Designing a nanobody against an NlpC/P60 domain-containing protein

The target, an NlpC/P60 domain-containing protein: MRKTVYFLLIFLFIFSGCVSPQKRGISNVRKGIVSDAKKYIGVKYKYGGTDPNGFDCSGFVQFVYRKNGIIIPRTVSEMEKVAVRVKNPKIGDIVTFSDPLHVGILIGGNKFIHSSSSRGVVIDKLSEKWYKNKIRGYFTFFF

The starting nanobody binder (both chains numbered sequentially): EVQLVESGGGVVQPGGSLRLSCVASRINFRLIQMAWYRQTPGNQRDWLATILGPSYTTYADSVKGRFTVSRDNAKNTVYLQMNSLRPEDTALYYCRDNVFKYWGQGTLVTVSS

All structures and changes in binding described here were computational predictions, not laboratory measurements.

Mutant 1. In this binder, Q33I reduced predicted binding, so the starting design remained the reference, the best design so far. Gln33, in CDR1, had rested against target Ile70 and Ile71 and hydrogen-bonded to the Ile71 backbone. The mutant could not be placed reliably on the target. An isoleucine side chain cannot form that bond, which probably mattered even among hydrophobic neighbours.

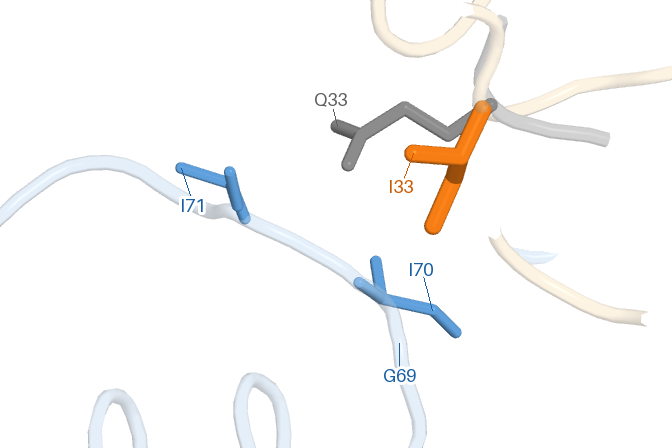
Q33I overlaid on the reference pose near target Gly69, Ile70 and Ile71, with the old side chain gray, the new one orange and target residues blue. Throughout, dashed lines are the polar contacts of just the one model drawn; some don't hold up in repeat predictions, and the text doesn't count them.

Mutant 2. When it came to L52R/N98D, modelled binding got worse, and the reference stood. Leu52, in CDR2, had lain among target Ile70, Ile72, Phe141 and Phe143, while Asn98, in CDR3, only grazed target Gly69. No dependable pose emerged. A charged arginine plausibly suited that hydrophobic patch poorly, although its effect could not be separated from the aspartate's.

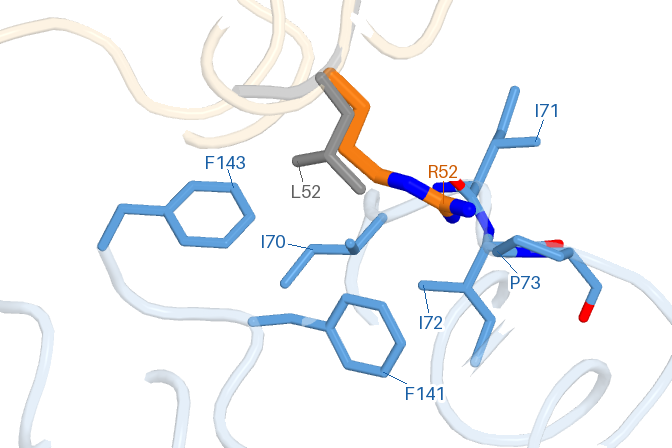
L52R overlaid on the reference pose among target Ile70, Ile72, Phe141 and Phe143.

Mutant 3. Due to L52W/Y102F, the computed interaction was undermined, and neither mutation was kept. Binder Tyr102, in CDR3, had made no lasting contact, so suspicion fell on position 52. Tryptophan is hydrophobic but may have been too large for leucine's place on the target. The mutant's pose was too uncertain to confirm this.

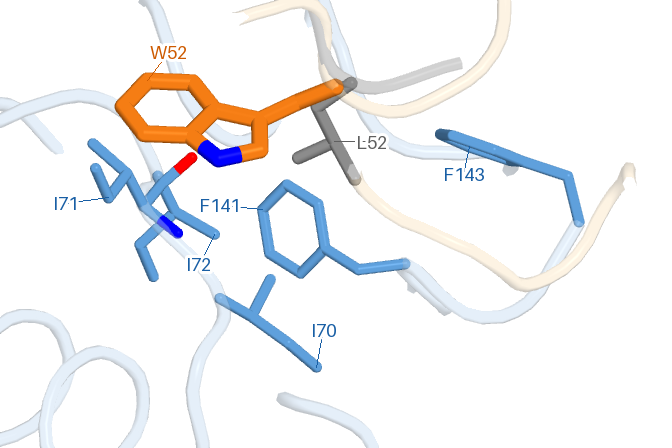
L52W overlaid on the reference pose beside target Ile70, Ile72, Phe141 and Phe143.

Mutant 4. The Q33Y/L52F variant was predicted to engage the target less strongly than the reference did, and was dropped. Aromatic rings replaced both the glutamine that bonded to target Ile71 and the leucine in the hydrophobic patch, and no reliable pose resulted. The missing amide, the added bulk or both could have been responsible.

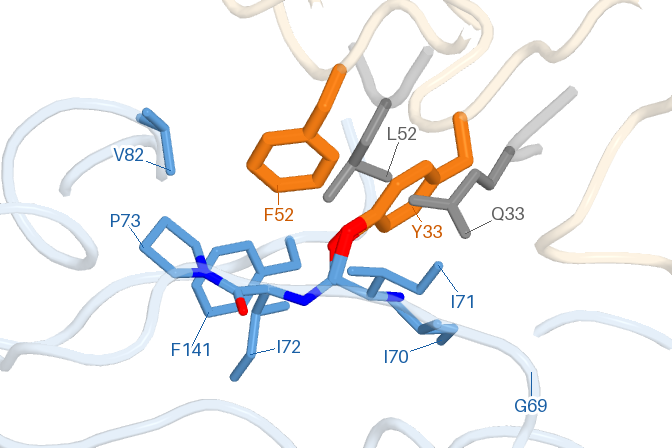
Q33Y/L52F with target Ile70, Ile71, Ile72 and Phe141.

Mutant 5. In the model, P54R rendered the binder stickier toward the target, and this mutant became the reference. Pro54, in CDR2, had only brushed target Phe143, and Arg54 found no steady partner, so local contacts did not explain the gain. In CDR1, Ile32 gained contact with target Phe142 while Leu31 left target Phe143. Removing proline's backbone constraint may have let the loops settle differently.

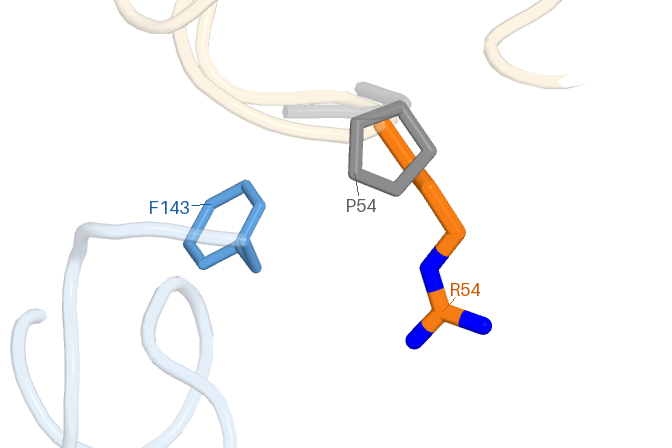
P54R beside target Phe143.

Mutant 6. I32V/G53Y was a large loss for predicted binding and was not carried forward. Binder Ile32 had leaned on target Phe142, and Gly53, in CDR2, had lightly touched target Phe143. The mutant had no trustworthy pose. The shorter valine may have weakened packing, or tyrosine may have crowded a spot where glycine needed almost no room.

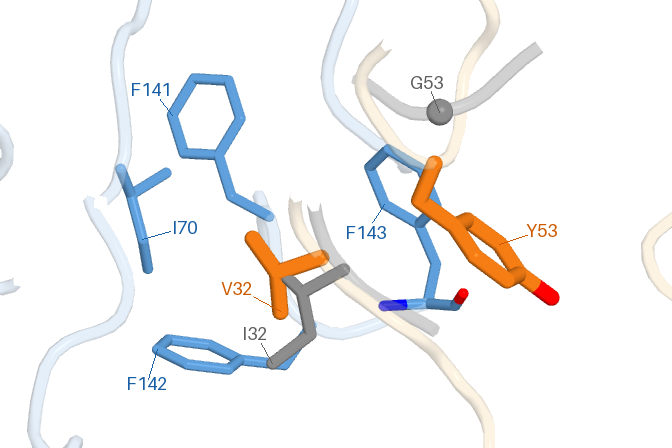
I32V/G53Y overlaid on the reference pose near target Ile70, Phe141, Phe142 and Phe143.

Mutant 7. In this binder, G53R sharply reduced predicted binding, leaving the reference unchanged. A long, charged side chain replaced the glycine beside target Phe143, and the complex could not be modelled with confidence. The interface, as it was then arranged, apparently could not accommodate arginine there.

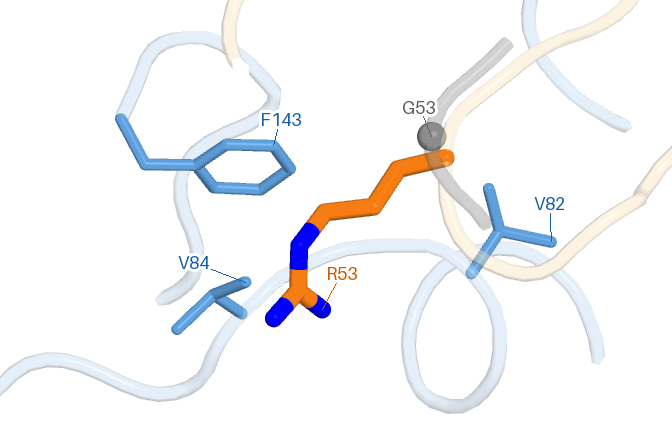
G53R with target Val82, Val84 and Phe143.

Mutant 8. With F29S, modelled binding got better, giving a new reference. Phe29, in CDR1, had contacted target Gln22 and Ile26, whereas the small, polar serine kept only Gln22. Lost packing did not itself explain an improvement, though the ring may have fitted awkwardly in this particular pose.

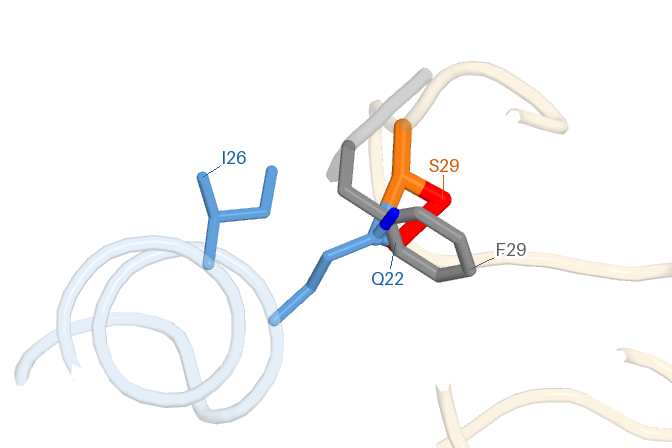
F29S beside target Gln22 and Ile26.

Mutant 9. Due to Y56I/V99L, the computed interaction was severely undermined, and the reference stood. Tyr56, in CDR2, had covered target Ile72, Pro73 and Val82, while Val99, in CDR3, sat against target Val29 and Ile70. Both replacements were hydrophobic, yet no dependable pose emerged. Shape therefore seemed to matter at one or both sites: isoleucine lacks a flat ring, and leucine reaches farther than valine.

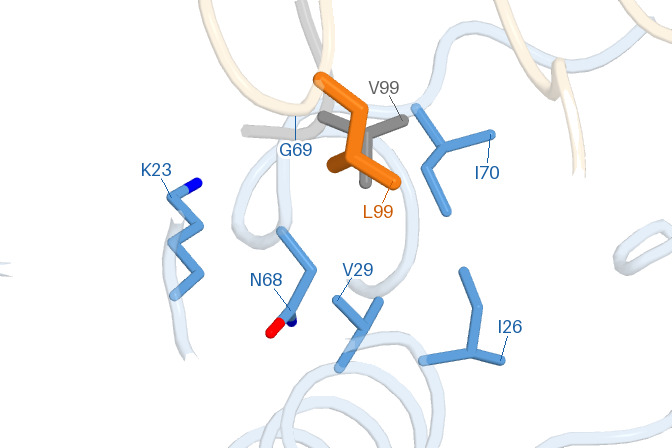
V99L among target Ile26, Val29, Asn68 and Ile70.

Mutant 10. The L52R/Y56K variant was predicted to engage the target far less strongly than the reference did, and was discarded. Binder Leu52 had contacted target Ile72, Phe141 and Phe143, and binder Tyr56 had contacted target Ile72, Pro73 and Val82. The mutant's placement was uncertain. Burying positive charges on this nonpolar surface would probably cost hydration with little in return.

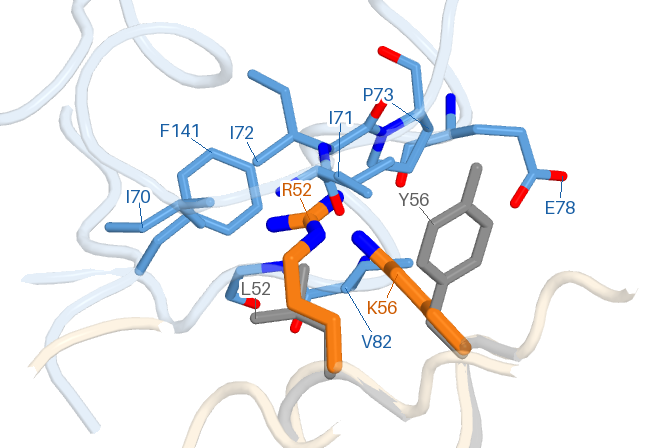
L52R/Y56K overlaid on the reference pose near target Ile72, Pro73, Val82 and Phe141.

Mutant 11. G53R/F100M rendered the modelled binder stickier toward the target, and both mutations entered the reference. Where glycine had grazed target Phe143, Arg53 hydrogen-bonded to the backbone of target Val82. In CDR3, Phe100 had lain on target Gly25, Ile26 and Val29, whereas Met100 met target Pro21, Gln22 and Gly25. Binder Thr50 and Tyr56 picked up target Ile71, while binder Leu52 lost target Ile72 and Phe143. G53R alone had fared badly, so its effect seemed to depend on context, perhaps on Met100, the earlier F29S or both.

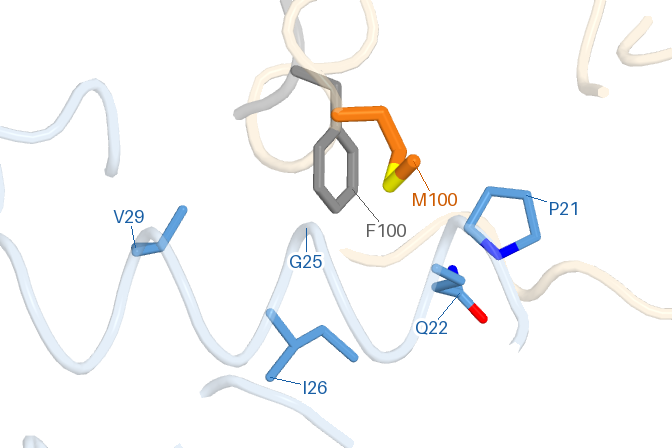
F100M with target Pro21, Gln22, Gly25, Ile26 and Val29.

Mutant 12. R53T was a large loss for predicted binding, so the reference kept its arginine. Threonine rested on target Phe143 but made no bond to the Val82 backbone. The pose shifted, and binder Thr50 and Tyr56 left target Ile71. New packing by CDR3 evidently did not compensate, suggesting that arginine's reach and hydrogen bonding had helped hold the arrangement together.

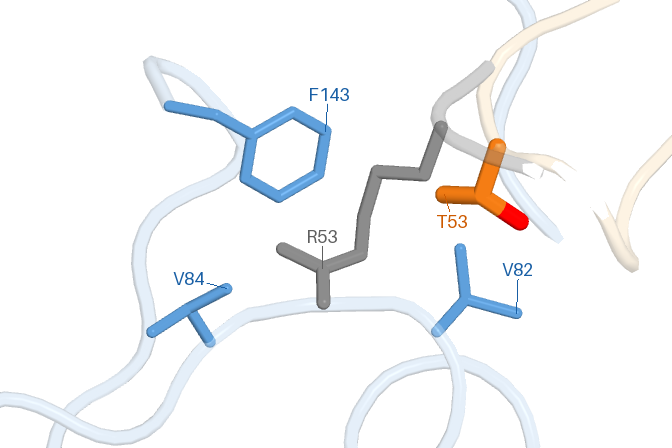
R53T beside target Val82, Val84 and Phe143.

Mutant 13. In this binder, L31E/M100R boosted predicted binding and became the reference. Leu31 had by then no steady contact, and Glu31 only skimmed target Phe143. Arg100 kept methionine's contact with target Gln22, traded Pro21 and Gly25 for Ile26, and hydrogen-bonded to the target's Phe143 backbone. As the pose shifted, binder Arg53 gained a bond to the backbone of target Lys81, while binder Arg30 lost its bonds to target Gln22 and Phe142. Arg100 looked the likelier contributor, but neither mutation was tested alone.

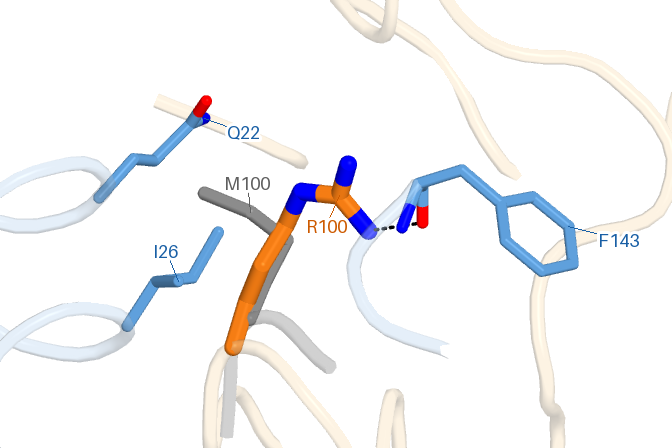
M100R near target Gln22, Ile26 and Phe143, with the earlier binder overlaid on the mutant's pose.

Mutant 14. When it came to N28T/S29F/T50V/Y102R, modelled binding got better, and all four mutations passed into the reference. The pose moved again, and the restored Phe29 lay against target Phe143, which serine had scarcely reached. The ring thus had a different partner than before. In CDR2, Val50 kept threonine's contact with target Ile71, offering a methyl in place of a hydroxyl, and framework Trp47 joined it there. Binder positions 28 and 102 made no steady contact before or after. Better hydrophobic packing was a plausible cause, though no single mutation could be credited.

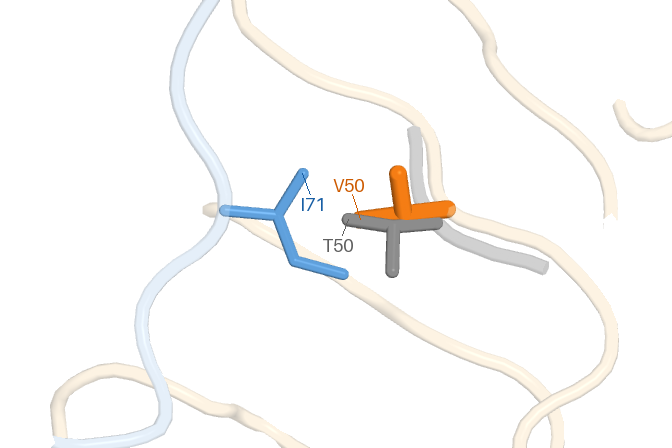
T50V beside target Ile71.

Mutant 15. Due to Y56S/V99D, the computed interaction was badly undermined, and the reference was retained. Binder Tyr56 had spanned target Pro73, Glu78 and Val82, and binder Val99 had nestled among target Ile26, Ile70 and Phe142. No reliable pose was found. Serine removed a broad ring and aspartate brought charge to a hydrophobic site, either of which could have caused the loss.

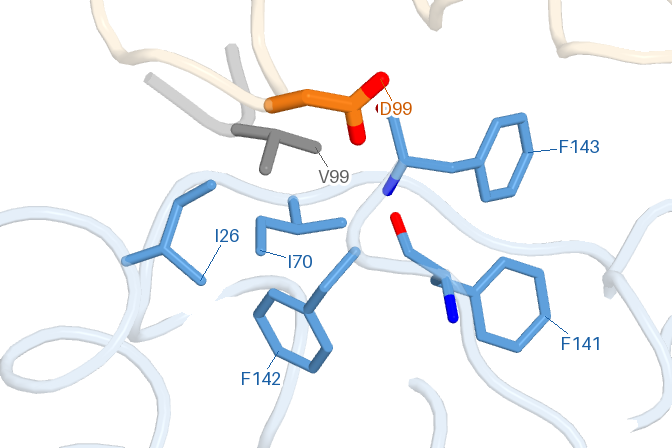
V99D overlaid on the reference pose among target Ile26, Ile70 and Phe142.

Mutant 16. The E31W/I32A variant was predicted to engage the target less strongly than the reference did, and was not kept. Binder Glu31 and Ile32 had each just brushed target Phe143. Trp31 now rested on it, but Ala32 made no stable contact and binder Phe29 lost its hold there. Tryptophan may simply have displaced Phe29, or alanine may have left CDR1 less well supported.

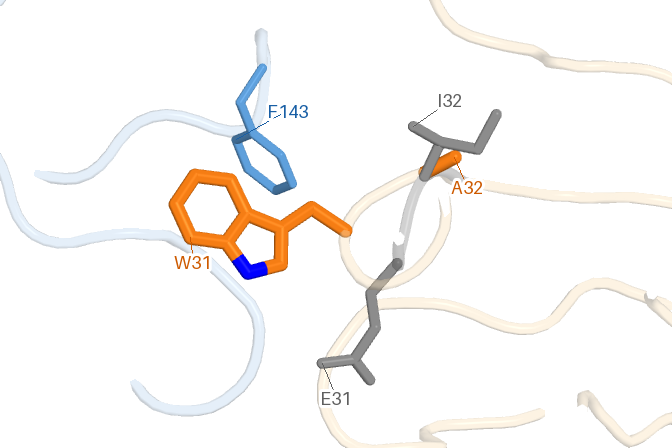
E31W/I32A near target Phe143, with the earlier binder overlaid on the mutant's pose.

Mutant 17. In the model, R53L rendered the binder much less sticky toward the target, and the reference stood. Arg53 had hydrogen-bonded to the backbone of target Lys81 and Ala83 while lying along Val82, Val84 and Phe143. Leucine still touched target Val82 and Phe143 but could not form those bonds. The pose shifted, parting binder Phe29 from target Phe143 and binder Tyr56 from target Glu78. Hydrophobic contact alone appeared insufficient here.

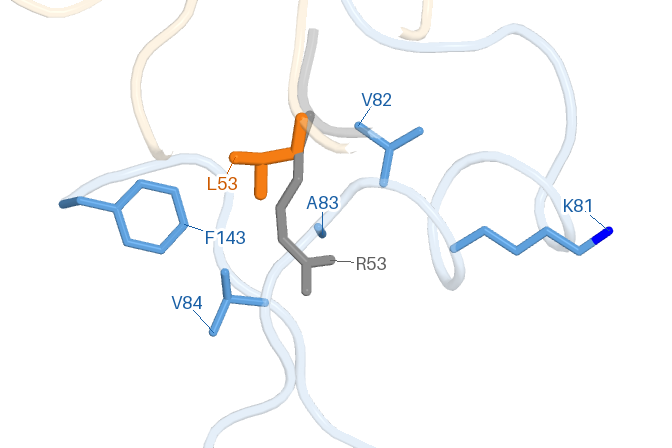
R53L with target Lys81, Val82, Ala83, Val84 and Phe143.

The best design overall was mutant 14, predicted to bind far better than the start. It carried N28T/L31E/T50V/G53R/P54R/F100R/Y102R, with position 29 back at phenylalanine.

Its sequence: EVQLVESGGGVVQPGGSLRLSCVASRITFREIQMAWYRQTPGNQRDWLAVILRRSYTTYADSVKGRFTVSRDNAKNTVYLQMNSLRPEDTALYYCRDNVRKRWGQGTLVTVSS

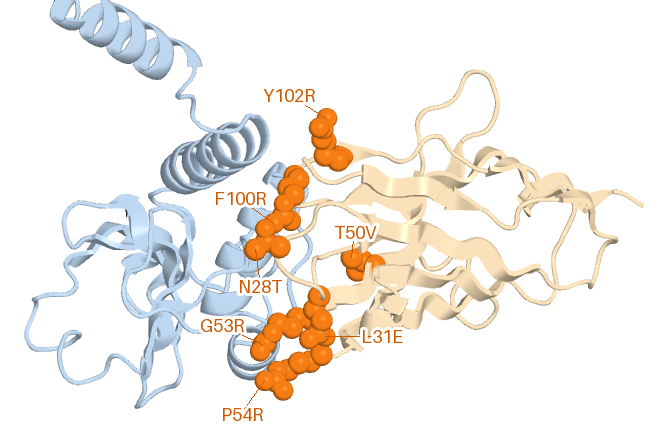
The whole final complex, with the target pale blue, the binder pale orange and side chains that differ from the start as orange spheres.

The predictions favored a binder that covered the target's hydrophobic surface with well-fitting, largely nonpolar side chains. Binder Trp47 and Val50 met target Ile71, binder Leu52 met target Pro73, and the compact binder Val99 sat among target Ile26, Ile70 and Phe142. Aromatic rings served at binder position 56, over target Pro73, Glu78 and Val82, and, in the final pose, at position 29, against target Phe143.

They also favored long polar side chains that hydrogen-bonded to the target's backbone: binder Gln33 to target Ile71, Arg53 to target Lys81 and Ala83, Arg54 to target Lys81, Arg100 to target Phe143, and Lys101 to target Asn68. Single mutations best supported the bonds from Gln33 and Arg53, although Arg53 was favored only once other positions had changed.

The changes to avoid, by these predictions, were replacing Gln33 or an established Arg53, adding charge or bulk at binder positions 52 and 99, and removing the ring at 56. The evidence for those last three positions came only from paired mutations.